Editing a nanobody against a Paenibacillus DUF3221 protein

The target, a DUF3221 domain-containing protein from Paenibacillus: MNKKIFKRGTAMHYQKVMLCILISMFIVAGCSNKDKKEEYPVYEGTVVYKTDQSDMYKLFVLQNISEEDLKKGNLEYFVKLAQDQPEASFYLVEKETYESIEVGQKVKITSGLDQLESFPPIRFVKRIEKIN

The starting nanobody: EVQLVESGGGVVQPGGSLRLSCVASRITVSTHLWAWYRQTPGNQRDWLATILRSGSKIYADSVKGRFTVSRDNAKNTVYLQMNSLRPEDTALYYCRDIDDSYWGQGTLVTVSS

Folding the sequences together gives this model.
């Protein structure tokens, strides 16, 4: 029943493989882009500040913060600490996520590939998880 | 393959309006974050507006109150309504999938008397 598919499948596979190889050797854009694996950046840290200015719900996350500094700090202080933490960032989140996460929470954030250029930057969240 | 196709650019007088469209293929508009950018010659691309998955919208200060981002999930299309256009809005306008960092090819807006 599948004699044609079996033989045709082998020949077609060889033809498709040969064509893809030739395209890769000759023109990079087609084959080199075909299987873009979604490798999104992942960041871990502590939420030190929350703001909902202009319906922009943002979490400020630092990678290095002591419990003492977390309790005593204000936004200006945390922005100063961010100058020495290259991964420090604001994260734009939906309102429900914003309301579910408190200052002091450790988080693991999967970010989109783009960000708003500011200091600290504003990253867009694909996924956020509470961690210990 | 993913394609983002912008359209709706053109020449308009100061104070005029244009609506830009971005039609997406092989990506579902409702499940991604979308933004509009613009670029003038010799400069980096400037972020203008983002529409979130919830439908919430955020804008750069330079366009707030004049530009409106929106989407039509049934048409798999993102829009930028531009009102009260000024000569400094002359640029190549791009839509972008924020999650996967895809760009469209751009549509030119010229604001000129």
């Amino acid at each position: 029943m599948n004699k044609k598919i079996f033989k045709r499948g082998t020949a077609m596979h060889y033809q498709k493989v040969m064509l893809c190889i030739l395209i890769s050797m000759f023109i990079v854009a087609g084959c080199s882009n075909k299987d873009k694996k979604e490798e999104y950046p992942v960041y871990e840290g502590t939420v030190v500040y929350k703001t909902d200015q202009s319906d922009m719900y943002k979490l400020f996350v630092l990678q290095n913060i002591s419990e003492e500094d977390l309790k005593k700090g204000n936004l200006e202080y945390f922005v100063k600490l961010a100058q020495d933490q290259p991964e420090a960032s604001f994260y734009l989140v939906e309102k429900e996520t914003y309301e579910s996460i408190e200052v002091g929470q450790k988080v693991k954030i999967t970010s989109g590939l783009d960000q708003l250029e500011s200091f600290p930057p504003i990253r867009f969240v694909k996924r956020i998880e509470k961690i210990n | 393959e993913v394609q983002l196709v912008e359209s709706g650019g053109g020449v308009v007088q100061p104070g005029g309006s244009l609506r830009l469209s971005c039609v997406a293929s092989r990506i579902t508009v409702s499940t991604h974050l979308w933004a509009w950018y613009r670029q003038t010659p010799g400069n980096q691309r400037d972020w203008l507006a983002t529409i979130l998955r919830s439908g919430s919208k955020i804008y750069a200060d330079s366009v707030k109150g004049r530009f409106t981002v929106s989407r039509d999930n049934a048409k798999n299309t993102v829009y930028l309504q531009m009102n009260s256009l000024r000569p400094e809005d002359t640029a190549l306008y791009y839509c972008r999938d924020i999650d996967d960092s895809y760009w469209g090819q751009g549509t030119l807006v010229t604001v000129s008397s």

The target site combines strand residues M56, L92 and K126 with loops that include Y40, V93, E94, G112 to E117, F124 and V125. Numbering is sequential along each chain, not by an antibody scheme. Nothing here is measured: all structures and outcomes are computed predictions. Each mutant is compared with the reference, the best design so far, initially the starting nanobody.

Problem: Should I expect S to N at position 54 (CDR2) and D to E at position 99 (CDR3) to boost binding? The reference has no reliable pose, so neither residue has known partners.

Solution: No, expect a decline. The mutant also lacks a reliable pose, leaving no contacts to explain it.

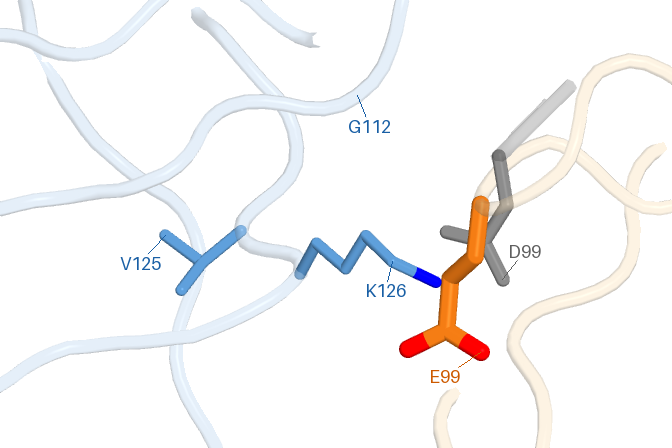
D to E at position 99 near target G112, V125 and K126, with the old side chain gray, the new orange and the target blue. Each close-up shows one of several predicted models, with close polar atoms joined by dashes; the description keeps to bonds found in a majority of the models.

Problem: Which direction does predicted binding move with L to M at position 52 (CDR2) and I to A at position 98 (CDR3), both without known partners?

Solution: Upward, and this becomes the reference. A pose emerges: M52 lies against target L92, V93 and E94, while A98 meets target F124 and D114, hydrogen-bonding to the latter backbone to backbone. Flexible methionine or unbranched alanine may ease the fit; their shares are unknown.

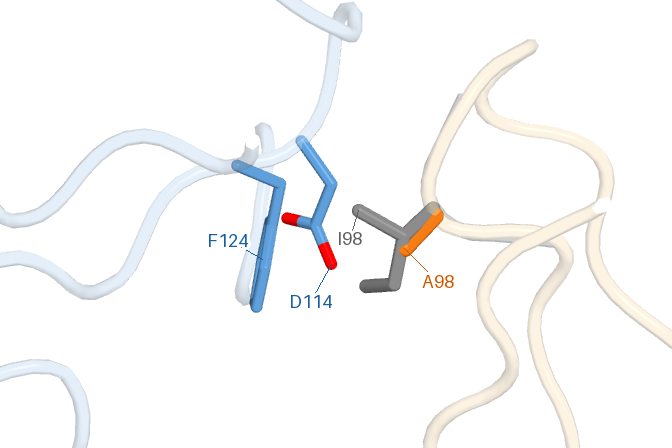
I to A at position 98 by target D114 and F124, with the old binder overlaid on the new pose.

Problem: Is the mutant with D to N at position 99 predicted to bind more strongly? D99 forms a salt bridge with target K126 and a backbone hydrogen bond with target L113.

Solution: No, it is predicted to bind more weakly, and the pose becomes uncertain. Asparagine offers neither a charge for lysine's tip nor a greasy surface for its stem, which may be why.

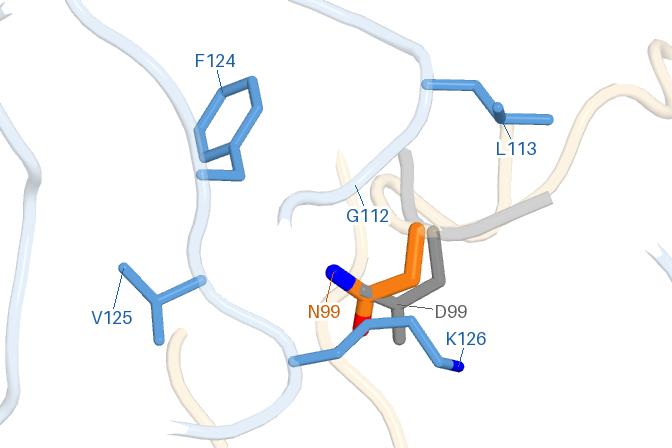
D to N at position 99 amid target G112, L113 and F124 to K126.

Problem: Does A to P at position 98 make a weaker or stronger partner? A98 touches target F124 and bonds to the D114 backbone.

Solution: Weaker, the model suggests, with no dependable pose. Proline lacks an amide hydrogen and stiffens the chain, probably disturbing backbone pairing.

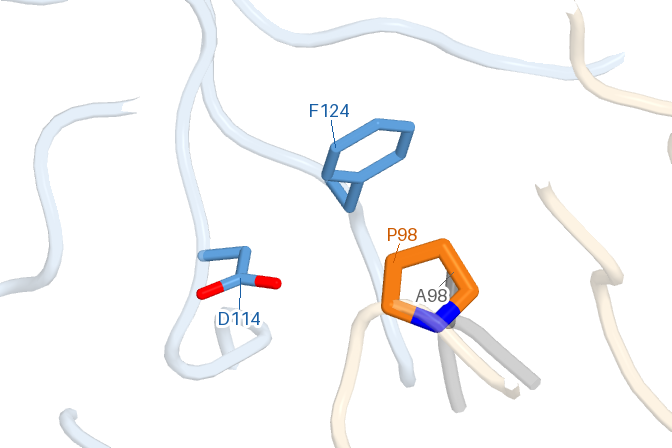
A to P at position 98 beside target D114 and F124.

Problem: What would you expect from A to V at position 98 with S to P at position 101 (CDR3)? A98 meets target D114 and F124, and S101 meets target L113.

Solution: Expect weaker binding, likely. The pose again becomes uncertain. Valine's branching or proline's rigidity could strain the loop.

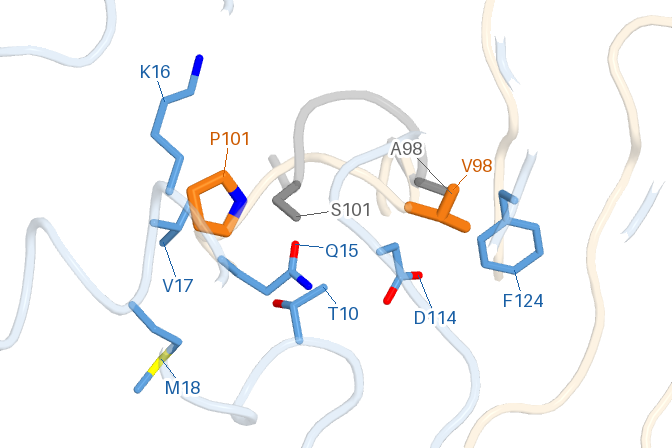
A to V at position 98 and S to P at position 101, overlaid on the earlier pose, with target T10, Q15 to M18, D114 and F124.

Problem: Should I expect T to I at position 50 (CDR2) to boost binding? T50 rests on target F124.

Solution: Yes, a large boost is predicted, making this the reference. The pose shifts, and I50 grazes target L92, L116 and F124. Isoleucine keeps threonine's branch point without its hydroxyl, plausibly suiting this oily patch, though such light contacts hardly explain the gain's size.

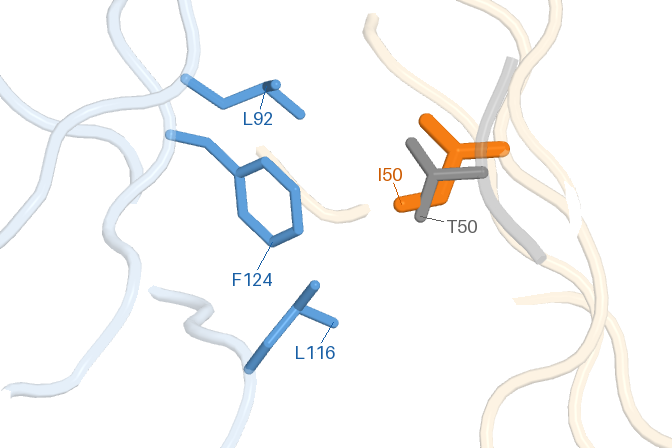
T to I at position 50 among target L92, L116 and F124.

Problem: Which direction does predicted binding move with S to Y at position 54 and A to M at position 98? Binder S54 hydrogen-bonds to target E94 through backbone and side chain; A98 meets target D114 and F124.

Solution: Nowhere; it stays about flat, so the reference stands. Both backbone bonds survive. Y54 trades its side-chain bond for packing, and binder S101 leaves target L113 to bond with D114. Larger residues apparently fit without net benefit.

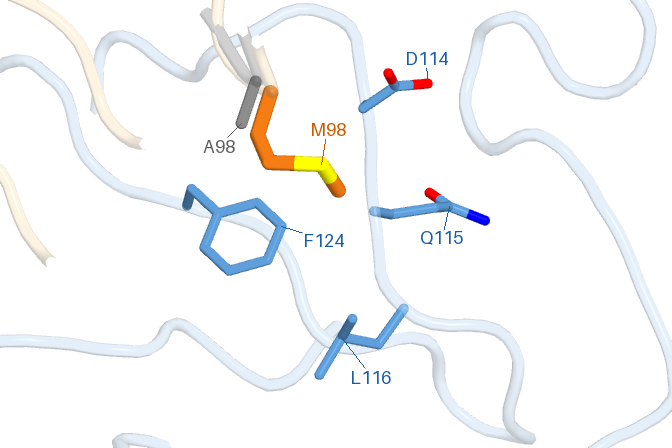
A to M at position 98 near target D114, Q115, L116 and F124.

Problem: Is the mutant with S to G at position 101 predicted to bind more strongly? S101 leans on target L113.

Solution: Yes, it is predicted to, and it becomes the reference. G101 only brushes L113, but binder A98 gains a backbone hydrogen bond to that residue. Glycine's freedom may let CDR3 align better.

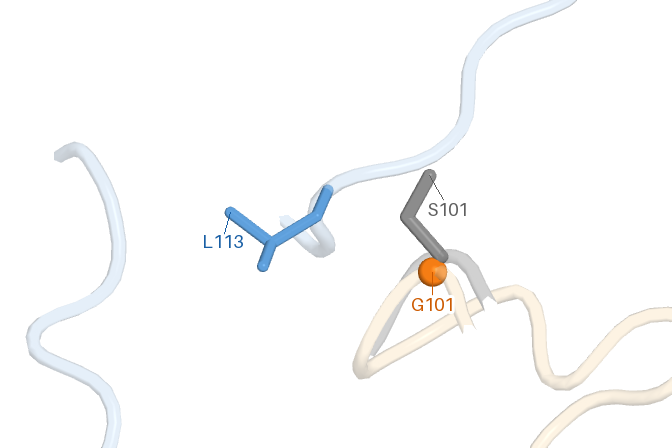
S to G at position 101 beside target L113.

Problem: Does R to K at position 96 (CDR3) make a weaker or stronger partner? R96 presses against target D114 in a salt bridge.

Solution: Weaker, by prediction. K96 keeps both interactions, so the contacts leave this unexplained. Arginine's broad, flat tip may hold aspartate better.

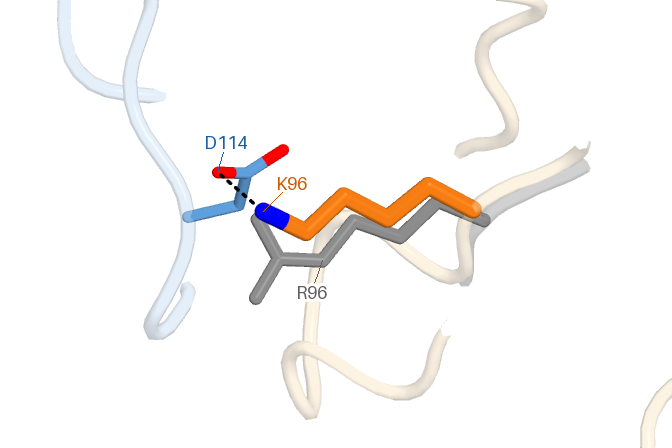
R to K at position 96 beside target D114.

Problem: What would you expect from G to R at position 101 with Y to N at position 102 (CDR3)? G101 skims target L113, and Y102 lies on target K36.

Solution: Expect weaker binding, likely. R101 meets target L113 and D114, while N102 has no lasting partner. Binder Y37 loses its hydrogen bond to D114, R96 its packing there, and I50 its contact with target L116. Arginine's bulk may displace them.

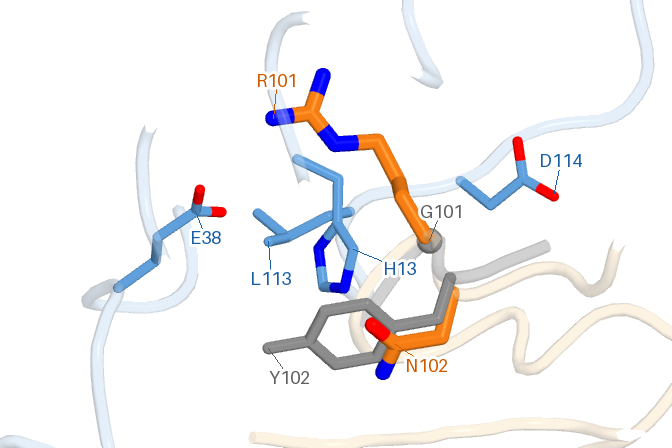
G to R at position 101 and Y to N at position 102, with the old binder overlaid on the new pose and target H13, E38, L113 and D114.

Problem: Should I expect I to L at position 50 to boost binding? I50 now nestles against target L92, L116 and F124.

Solution: No, expect a steep decline. L50 retains only F124. Binder L33 loses target F124, M52 loses L92, and A98 loses its bond to L113. Since leucine is similarly oily, shape probably matters.

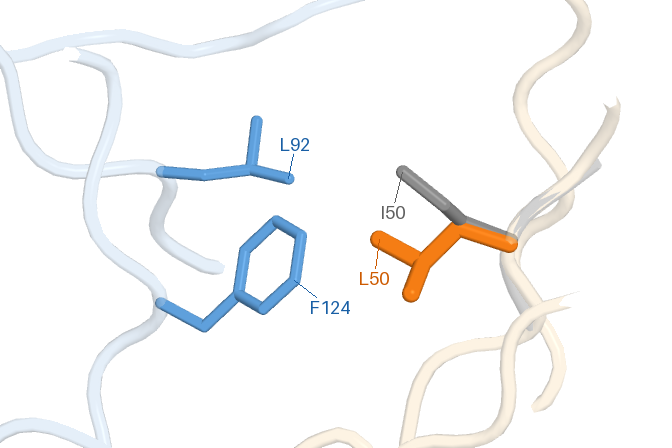
I to L at position 50 by target L92 and F124, with the old binder overlaid on the new pose.

Problem: Which direction does predicted binding move with R to K at position 26 (CDR1) and Y to N at position 102? R26 has no lasting partner; Y102 touches target K36.

Solution: Nowhere much, and the reference stands. Neither new residue holds a contact. Y102 thus seems dispensable, which points to R101 as the earlier liability.

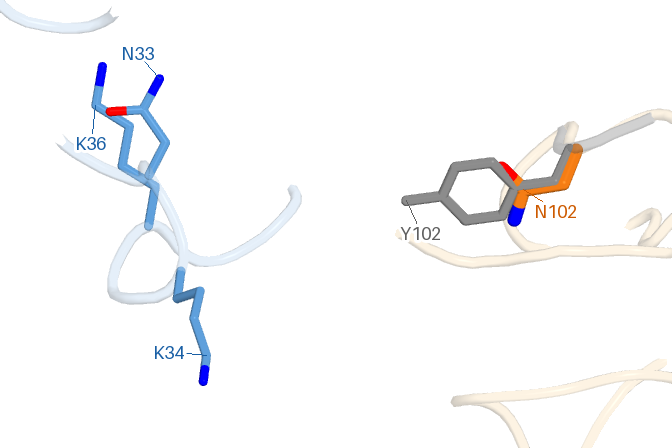
Y to N at position 102 near target N33, K34 and K36.

Problem: Is the mutant with L to I at position 33 (CDR1) and D to L at position 99 predicted to bind more strongly? L33 touches target F124; D99 pairs with target K126 and the L113 backbone.

Solution: Yes, it is predicted to, and both edits enter the reference. I33 keeps F124. L99 gives up the salt bridge but keeps the backbone bond and lies along K126, perhaps favoring its hydrocarbon stem. Binder R53 gains a hydrogen bond to the K126 backbone. Neither edit can claim sole credit.

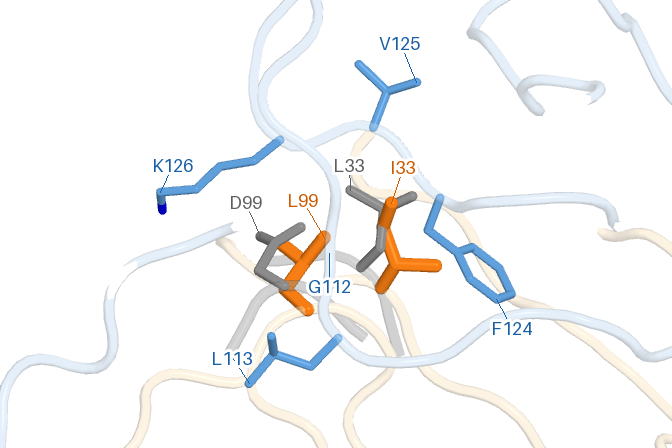
L to I at position 33 and D to L at position 99, with target G112, L113 and F124 to K126.

Problem: Do A to S at position 98 and L to R at position 99 make a weaker or stronger partner? Their backbones pair with target L113 and D114, and their side chains meet target F124 and K126.

Solution: Much weaker, the model suggests. The backbone bonds persist, but R99 leaves K126 for target Y40, which binder D100 no longer packs against. Binder R53 loses its K126 bond, and M52 loses target V93. Repulsion between arginine and lysine is plausible, though serine may contribute.

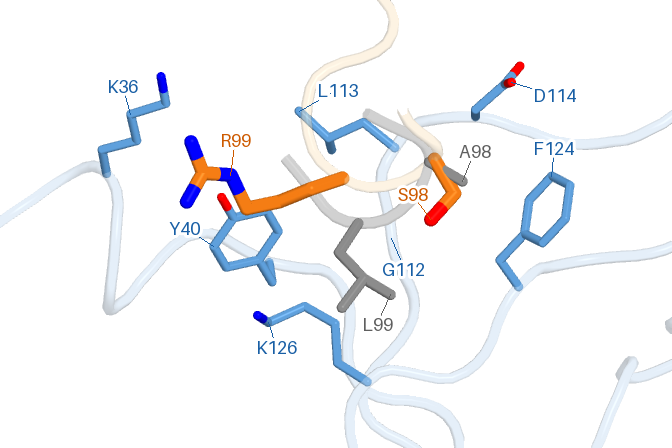
A to S at position 98 and L to R at position 99, with target K36, Y40, G112 to D114, F124 and K126.

Problem: What would you expect from S to L at position 56 and I to P at position 58, both in CDR2? S56 grazes target E94; I58 covers target M56 and L92.

Solution: Expect roughly unchanged binding; the reference stands. In a shifted pose, L56 meets target D55 and Y57, P58 meets target D55 and M56, and binder I50 picks up L92. These exchanges seem to balance.

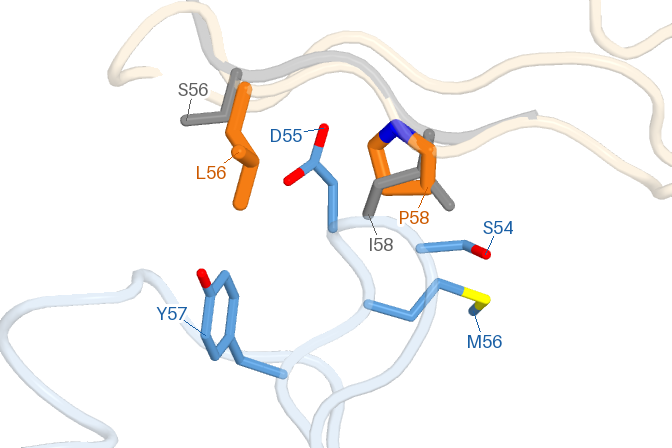
S to L at position 56 and I to P at position 58 by target S54 to Y57, with the old binder overlaid on the new pose.

Problem: Should I expect S to T at position 56 and L to N at position 99 to boost binding? S56 skims target E94; L99 meets target L113 and K126.

Solution: No, expect a decline. The pose shifts and T56 brushes target D55 and E94. N99 keeps leucine's contacts, but binder R53 loses its K126 bond. Asparagine's earlier setback makes it the likelier cause.

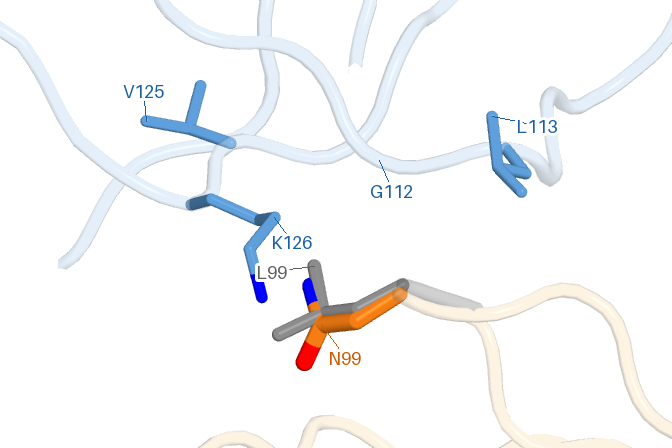
L to N at position 99 near target G112, L113, V125 and K126, with the old binder overlaid on the new pose.

The best design carries I33, I50, M52, A98, L99 and G101. It has a confident modelled interface and is predicted to bind far better than the start.

Its sequence: EVQLVESGGGVVQPGGSLRLSCVASRITVSTHIWAWYRQTPGNQRDWLAIIMRSGSKIYADSVKGRFTVSRDNAKNTVYLQMNSLRPEDTALYYCRDALDGYWGQGTLVTVSS

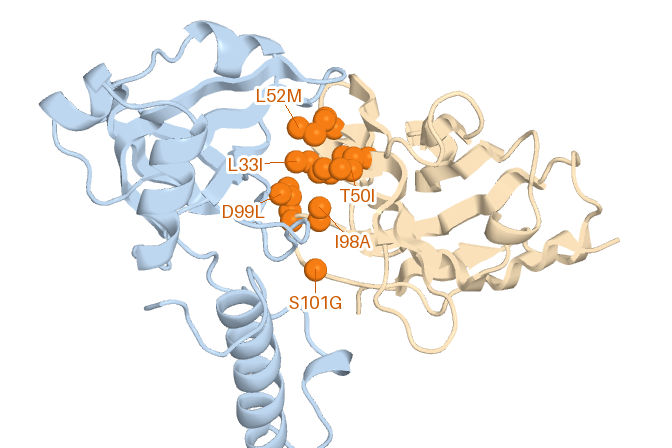
The final complex, target pale blue and binder pale orange, with changed side chains as orange spheres.

The predictions favor hydrophobic cover for target M56, L92, L116 and F124, supplied by binder I33, W47, I50, M52 and I58, with isoleucine specifically at 50. They favor CDR3 backbone pairing with target L113 and D114, with alanine at 98 (methionine seems tolerated), leucine at 99 along target K126, and glycine at 101. Around this core, binder R96 and Y37 hold target D114, R53 and S54 hold E94, R53 also reaches K126, and D100 bonds to Y40.

They disfavor threonine or leucine at 50, lysine at 96, proline at 98 and asparagine at 99. Arginine at 99 or 101, valine at 98 and proline at 101 are also suspect, though seen only in paired edits.